A minibinder for a bacterial DUF1579 protein

The target is a bacterial protein containing a DUF1579 domain, and the sequence shown may be just one domain of it. Its binding site spans several β-strands, the adjoining loops and an acidic, partly helical stretch near the C-terminus. The binder is a 69-residue miniprotein with three helices.

Target sequence: MNDPRDLSGVWYGRYFAISWGVPENGFIAHLEEEGGVVTGTITEPDDTGTADIRRAFADGSRSGSALEFTKQYDPTGPLAHSVAYVGTVSDDGTEVTGEWRFSGYHGSFVMNREIFRAEELDEEAAVDEDLVIELDEPQPDR

Starting binder sequence: SPWLEAFVKMFRELLPPDMPEERRRALERLFREFVAKVDRAPPERHEELFRRYRRRVARVLERERRARR

Folding the sequences together gives this model.
Amino acid sequence: MNDPRDLSGVWYGRYFAISWGVPENGFIAHLEEEGGVVTGTITEPDDTGTADIRRAFADGSRSGSALEFTKQYDPTGPLAHSVAYVGTVSDDGTEVTGEWRFSGYHGSFVMNREIFRAEELDEEAAVDEDLVIELDEPQPDR
Amino acid sequence: SPWLEAFVKMFRELLPPDMPEERRRALERLFREFVAKVDRAPPERHEELFRRYRRRVARVLERERRARR
Repeated sequence: MNDPRDLSGVWYGRYFAISWGVPENGFIAHLEEEGGVVTGTITEPDDTGTADIRRAFADGSRSGSALEFTKQYDPTGPLAHSVAYVGTVSDDGTEVTGEWRFSGYHGSFVMNREIFRAEELDEEAAVDEDLVIELDEPQPDR
Repeated sequence: SPWLEAFVKMFRELLPPDMPEERRRALERLFREFVAKVDRAPPERHEELFRRYRRRVARVLERERRARR
């Protein structure tokens, strides 16, 4: 029986600044968890104009609902600092909410992942999933 | 759209390097379909189309992860 709060998977997140002048941004994270140790890669759009995206590495831990990790930007890119993240994992493991801190700045973040039922992951249903999506909501909004 | 191109790169950077090529091609087809749908849709539909696209991509990645167990 798997821990529903095991963070392994792909997460879609956003972070927000409480301090003036720190822009909010979206991110995608691919996390792996083993024995409470959380690692992974995070990618974000680059808004400095020097690259298309920027990459960071997550390293931290989870115990129950309590998550903490450091996001270390890849220093070969436009940013090279690290950001501390502390958050709470929802009971069903689909959402993490919390706060980030960096060098006198702070703010909040949220990230979510999709849940799939076993039937949705049926390999034979991959074609049906594509078909269902195309037929799911015919919109007259052309 | 520059943000769409950045988003695709963000996903590609996260993909396992040993993912089967057929899965990679499926993800590329999903992206092209998504872009085409966004091009034809009014702006108020874009968030929903993006949410559907994210779910389809996440499904592919989750199937790959479980198959590797």

Every structure and outcome here is a computational prediction, not a laboratory measurement. Each candidate makes one or two swaps in the best design so far, initially the starting binder, and is compared with that design.

R45E/V57L, both in helix 3, is predicted to bind about as well as the start. Binder Arg45 only grazes target Gln139, and glutamate finds no lasting partner, while either side chain at position 57 just reaches target Tyr12. The binder shifts, gaining contacts such as its Ala58 against target Tyr12 but losing the backbone hydrogen bond from its Leu14 to target His30. Gains and losses may cancel, and neither swap is kept.

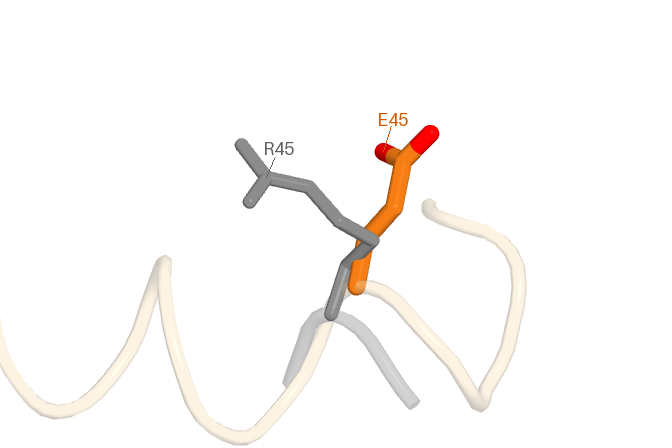
R45E with the old binder laid onto the new pose, the old side chain gray and the new one orange; target residues, blue in other close-ups, are too distant to be drawn. In every panel, a dashed line is a polar contact in that particular model; a bond that most other predictions lack is treated as absent in the text.

E13D/E33Q comes out behind in the prediction and is dropped. Binder Glu13, in helix 1, lies against target Thr43 and forms a salt bridge with target Arg55, whereas Glu33 in helix 2 has no steady partner. The variant cannot be placed reliably on the target. Aspartate keeps the charge but is one carbon shorter, so lost reach is a plausible cause, though the two swaps are not separated.

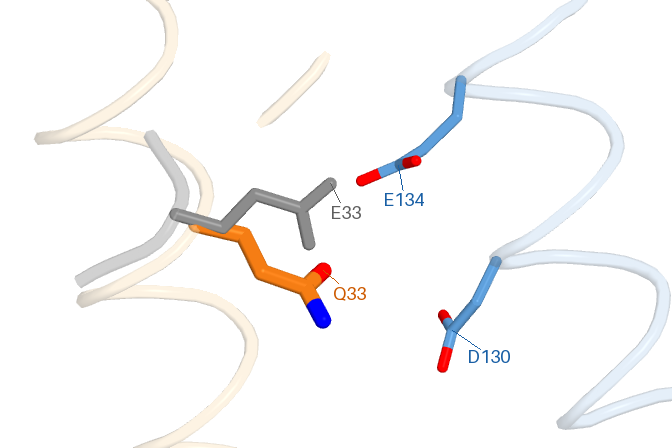
E33Q laid onto the earlier design's pose, with target Asp130 and Glu134.

L14Y/E62R is expected to reduce affinity. Binder Leu14 sits among target Ile28, His30, Thr41 and Thr43, and binder Glu62 rests against target Phe116 and Leu121. With both replaced, the binding mode becomes uncertain. Tyrosine may be too bulky for the leucine's place on the strands, but the charge reversal in helix 3 could also contribute. The start is retained.

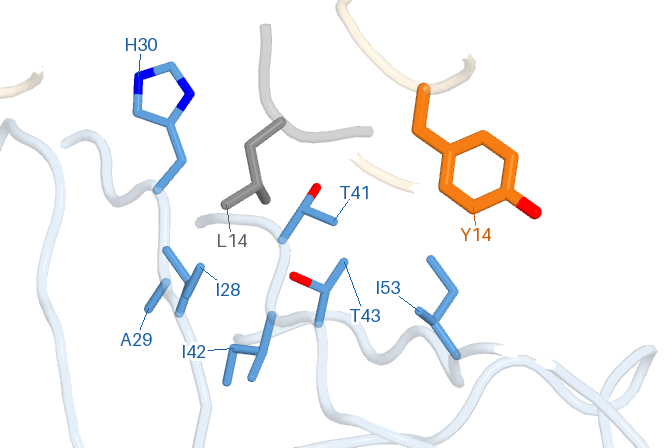
L14Y laid onto the earlier design's pose, with target residues including Ile28, His30, Thr41 and Thr43.

F7H, in helix 1, is predicted to bind worse than the start and is set aside. Binder Phe7 makes a nonpolar contact with target Ile28, and the histidine variant has no dependable placement. In this pose, where position 7 leans on an aliphatic side chain, a smaller and more polar ring is probably a poor substitute.

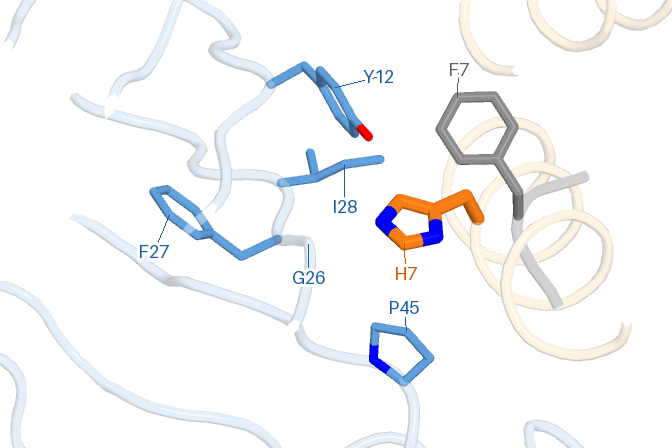
F7H with target Tyr12, Gly26, Phe27, Ile28 and Pro45.

With F11V, predicted binding is essentially unchanged. Neither residue at this helix 1 position holds a steady contact with the target. The pose shifts so that binder Arg59 gains a hydrogen bond to the backbone of target Leu121, while binder Leu14 and Pro16 lose some of their hold around target His30. The trade appears even, and the start stays.

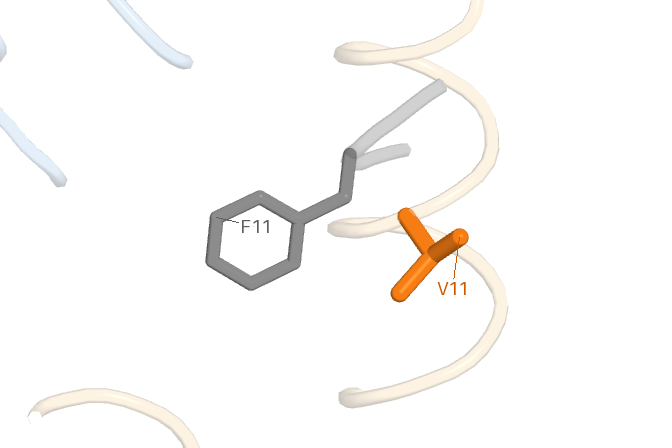
F11V with the old binder laid onto the new pose and no target residue near enough to draw.

The candidate L14F/R63K falls behind in the prediction and is not kept. Binder Arg63 had touched target Leu121 and hydrogen-bonded to its backbone, but the variant's contacts are too uncertain to describe. This is another setback involving an aromatic ring in place of binder Leu14, which suggests limited room there, although each came with a second swap.

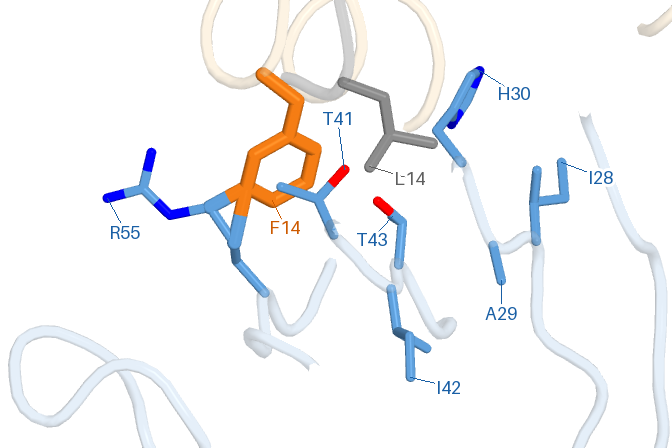
L14F with target residues including Ile28, His30, Thr41, Thr43 and Arg55.

R45E alone is expected to reduce affinity, so the start remains the best design so far. The variant has no well-defined pose, which losing a glancing contact with target Gln139 hardly explains. Added negative charge may be unwelcome near the target's acidic tail. If so, V57L apparently offsets it in the earlier pair, by means the contacts do not reveal.

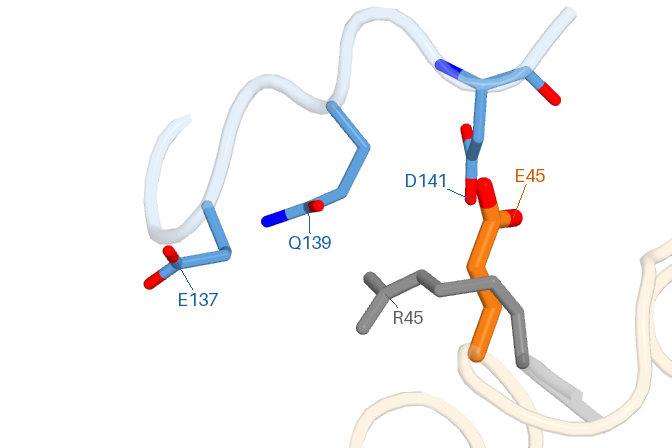
R45E laid onto the earlier design's pose, with target Glu137, Gln139 and Asp141.

E13Y is predicted to bind worse and is discarded. Tyrosine cannot reproduce the salt bridge from binder Glu13 to target Arg55, and no reliable complex emerges. Together with the aspartate candidate, this suggests that the position needs both a negative charge and the length to deliver it.

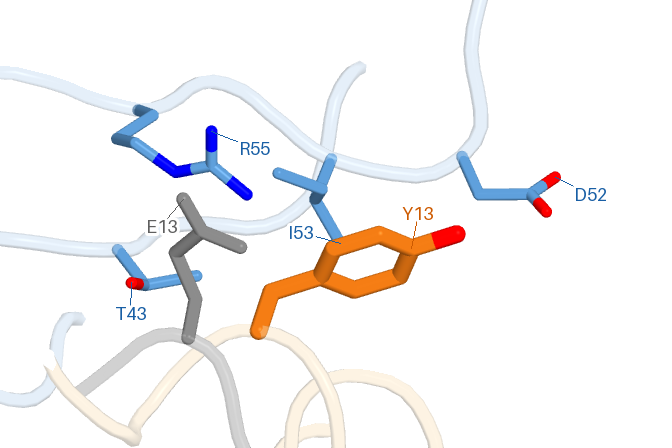
E13Y with target Thr43, Asp52, Ile53 and Arg55.

F31E/R54L comes out far ahead in the prediction. In helix 3, Arg54 contacted only target Tyr12, whereas leucine lies against both Tyr12 and Val10. Binder position 31, in helix 2, has no steady target contact before or after. The pose shifts, bringing binder Pro2 and Glu5 onto target Thr50 and Ala51. Leucine plausibly suits the nonpolar strand surface better than a charged side chain does, but F31E could act indirectly, so the credit belongs to the pair. Both swaps are carried forward.

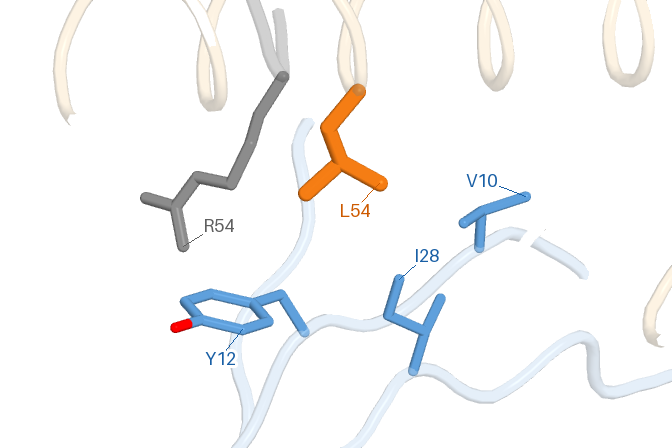
R54L with target Val10, Tyr12 and Ile28.

F7H, made on this new background, is expected to enhance affinity greatly and is kept. Binder Phe7 no longer has a steady contact with target Ile28, so there is less to lose by replacing it. Histidine itself only brushes target Pro45. Elsewhere, binder Pro2, Leu15 and Arg51 gain contacts with target Ala51, His30 and Tyr12, respectively, while binder Leu14 loses its hydrogen bond to His30 and its contact with Thr43. The benefit seems to come from how the whole binder settles. The same swap can thus have opposite effects in different poses.

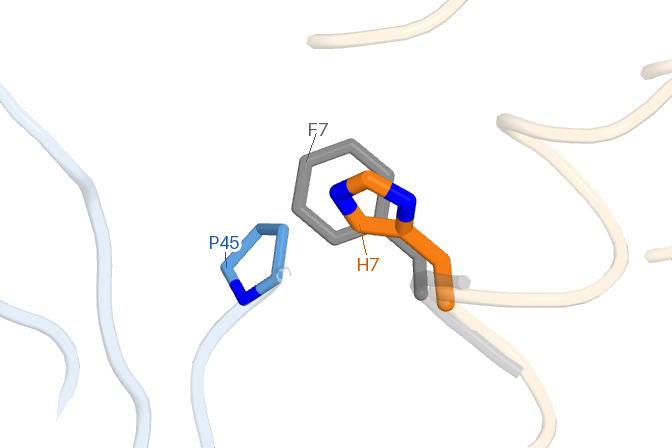
F7H with target Pro45.

A6G/H7E is predicted to bind far worse, and neither swap is adopted. Binder Ala6 rested on target Ala51, but glycine only skims target Ile53, and Glu7 has no lasting partner. As the pose shifts, binder Pro2 and Glu5 lose their contacts with the target loop at Thr50 and Ala51. Glycine may loosen the start of helix 1, and glutamate may be ill suited beside target Pro45; either could be responsible.

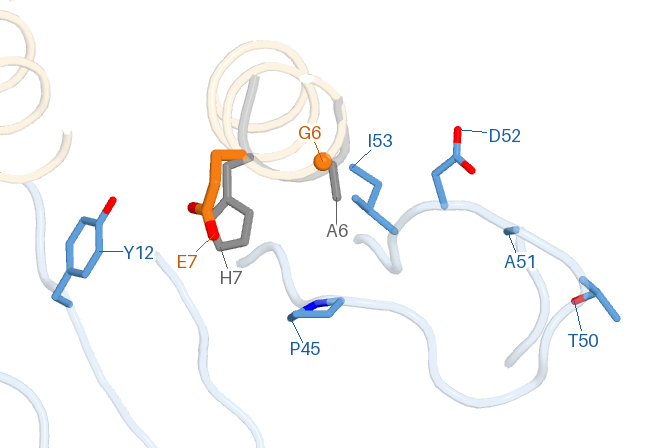
A6G/H7E with target Tyr12, Pro45 and Thr50 through Ile53.

M10A/R59S comes out far behind in the prediction and is rejected. Binder Met10 spans target Ile28, Thr43, Glu44, Pro45 and Ile53, while binder Arg59 lies against target Phe116 and Ala126 and pairs with target Glu129. With both side chains cut short, the binder cannot be positioned with confidence. The pair probably removes support from helices 1 and 3 at once, in unknown shares.

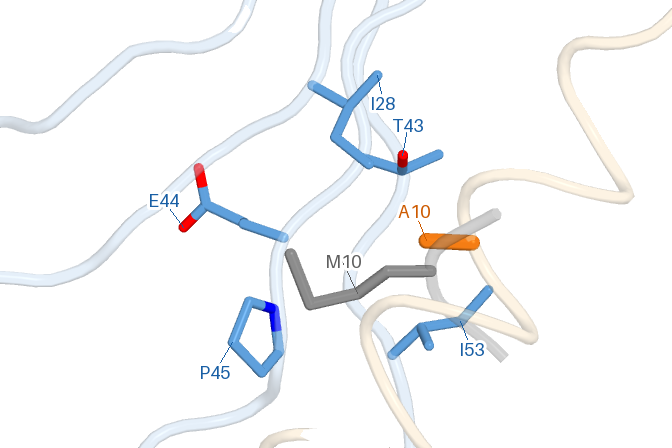
M10A with target Ile28, Thr43, Glu44, Pro45 and Ile53.

F11V/A26E is predicted to bind better and becomes the best design so far. Binder Phe11 now leans on target Ile28, which valine scarcely reaches, and position 26 in helix 2 has no steady target contact either way. Binder Glu13 settles against target Thr43 and Arg55, and binder Leu14 regains its backbone hydrogen bond to target His30. Some contacts go, including a salt bridge from binder Arg55 to target Glu129. The smaller valine may let helix 1 seat better in this pose, but F11V alone was neutral earlier and A26E may contribute.

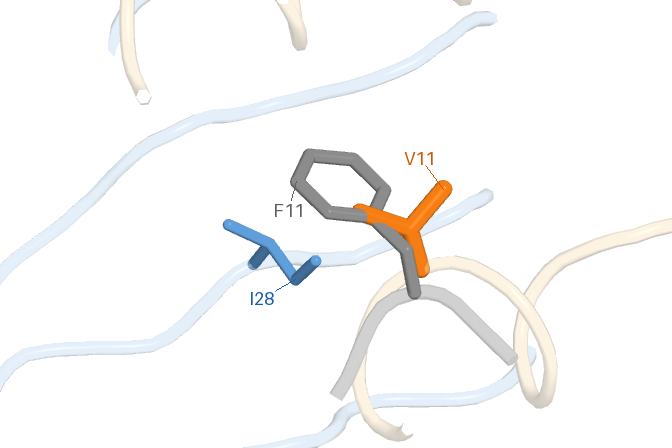
F11V with target Ile28.

P2T/E47A comes out level in the prediction and is not carried forward. Binder Pro2 contacts target Thr50, and threonine adds Ala51. In helix 3, alanine gives up the hydrogen bond from binder Glu47 to target Tyr12. The two changes may balance, or neither may matter much.

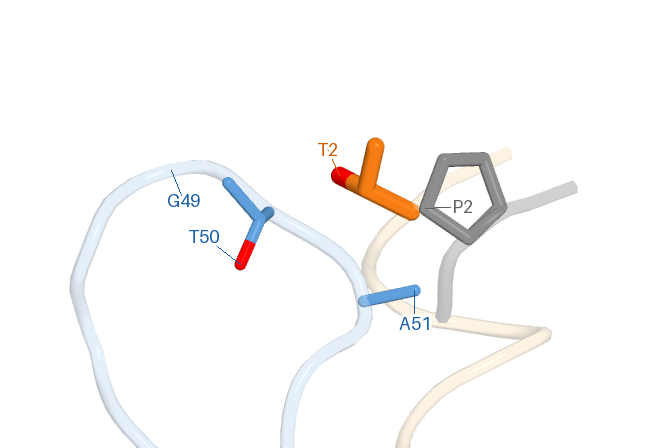
P2T with target Gly49, Thr50 and Ala51.

P2Y/E33Y is expected to leave affinity about where it is. Binder Tyr2 spreads over target Gly49, Thr50 and Ala51. Binder Tyr33 removes a negative charge near target Asp128 and lightly touches target Glu134 and Leu135. Both changes look helpful, so the contacts do not explain the flat result. Neither is kept.

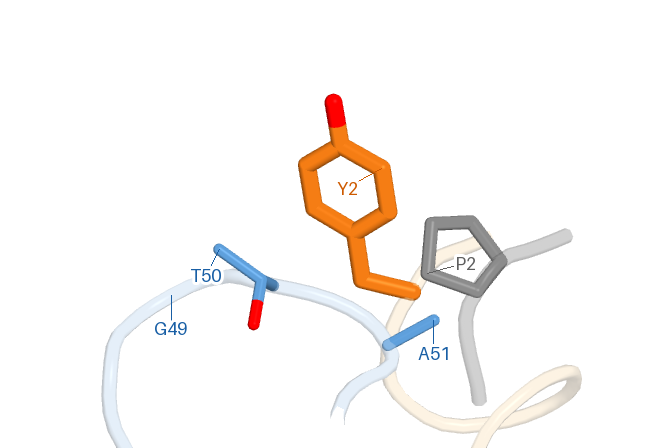
P2Y with target Gly49, Thr50 and Ala51.

R63Q makes no appreciable difference to predicted binding, and arginine stays. Glutamine preserves the contact with target Leu121 and adds a hydrogen bond to its backbone. A positive charge therefore seems unnecessary at this position in helix 3.

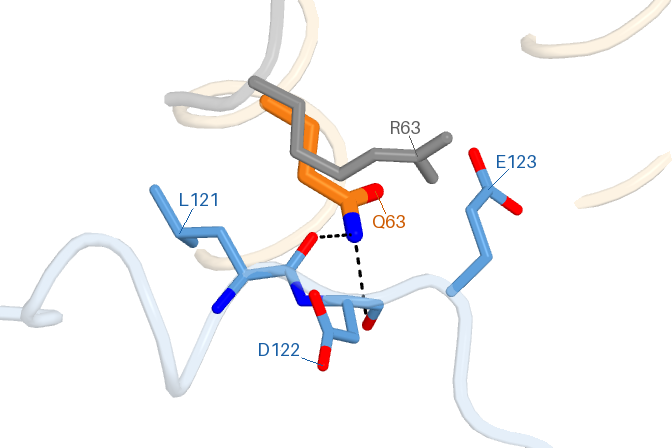
R63Q with target Leu121, Asp122 and Glu123.

K9F/R40V is predicted to bind about as well as the best design so far, which stands. Phenylalanine keeps the contact that binder Lys9 made with target Ile53 but cannot supply its hydrogen bond to the backbone of target Ala51. In helix 2, valine loses the faint contact of Arg40 with target Leu135. Neither lost interaction appears essential.

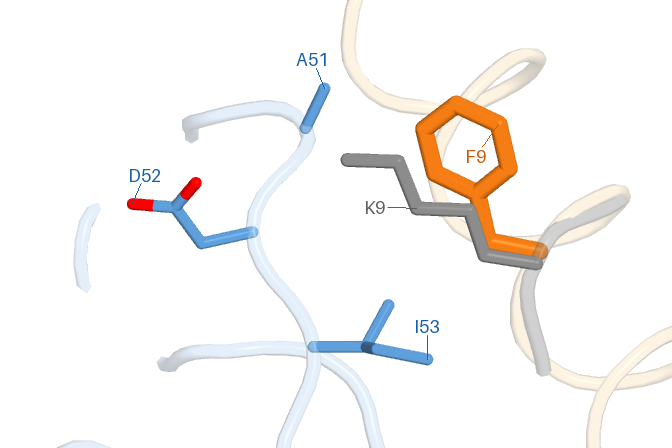
K9F with target Ala51, Asp52 and Ile53.

The best design overall carries F7H/F11V/A26E/F31E/R54L. It is predicted to bind far better than the start, and its interface is modelled with confidence.

Final binder sequence: SPWLEAHVKMVRELLPPDMPEERRRELERLEREFVAKVDRAPPERHEELFRRYLRRVARVLERERRARR

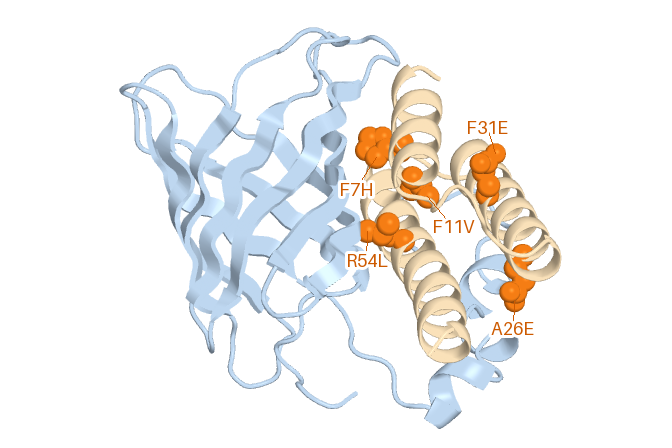
The final complex, with the target pale blue, the binder pale orange and the side chains that differ from the start as orange spheres.

The predictions favor a binder that holds this target with helices 1 and 3. Helix 1 calls for a long, flexible nonpolar residue at position 10, as in methionine spanning target Ile28, Pro45 and Ile53. It also favors glutamate at 13, facing target Arg55, and leucine at 14, beside target His30. Its first turns, including Ala6, rest on the target loop at Thr50 and Ala51. In helix 3, leucine at 54 covers target Val10, Tyr12 and Ile28, although its predicted benefit is seen only together with Glu31. Further along, binder Arg55 and Arg56 pair with target Glu114 and Asp128, and the long side chains of binder Arg59 and Glu62 lie over target Phe116 and Leu121.

Histidine at binder position 7 is favored only once F31E/R54L is present, and valine at 11 only in that later setting alongside Glu26. Binder positions 2, 9 and 63 tolerate the alternatives tried, and extra contacts there bring no predicted gain. The predictions argue against tyrosine at 13 and against R45E on its own. Less certainly, because the swaps came in pairs, they also disfavor shortening residues 10, 13 or 59, aromatic rings at 14, and glycine at 6 with glutamate at 7.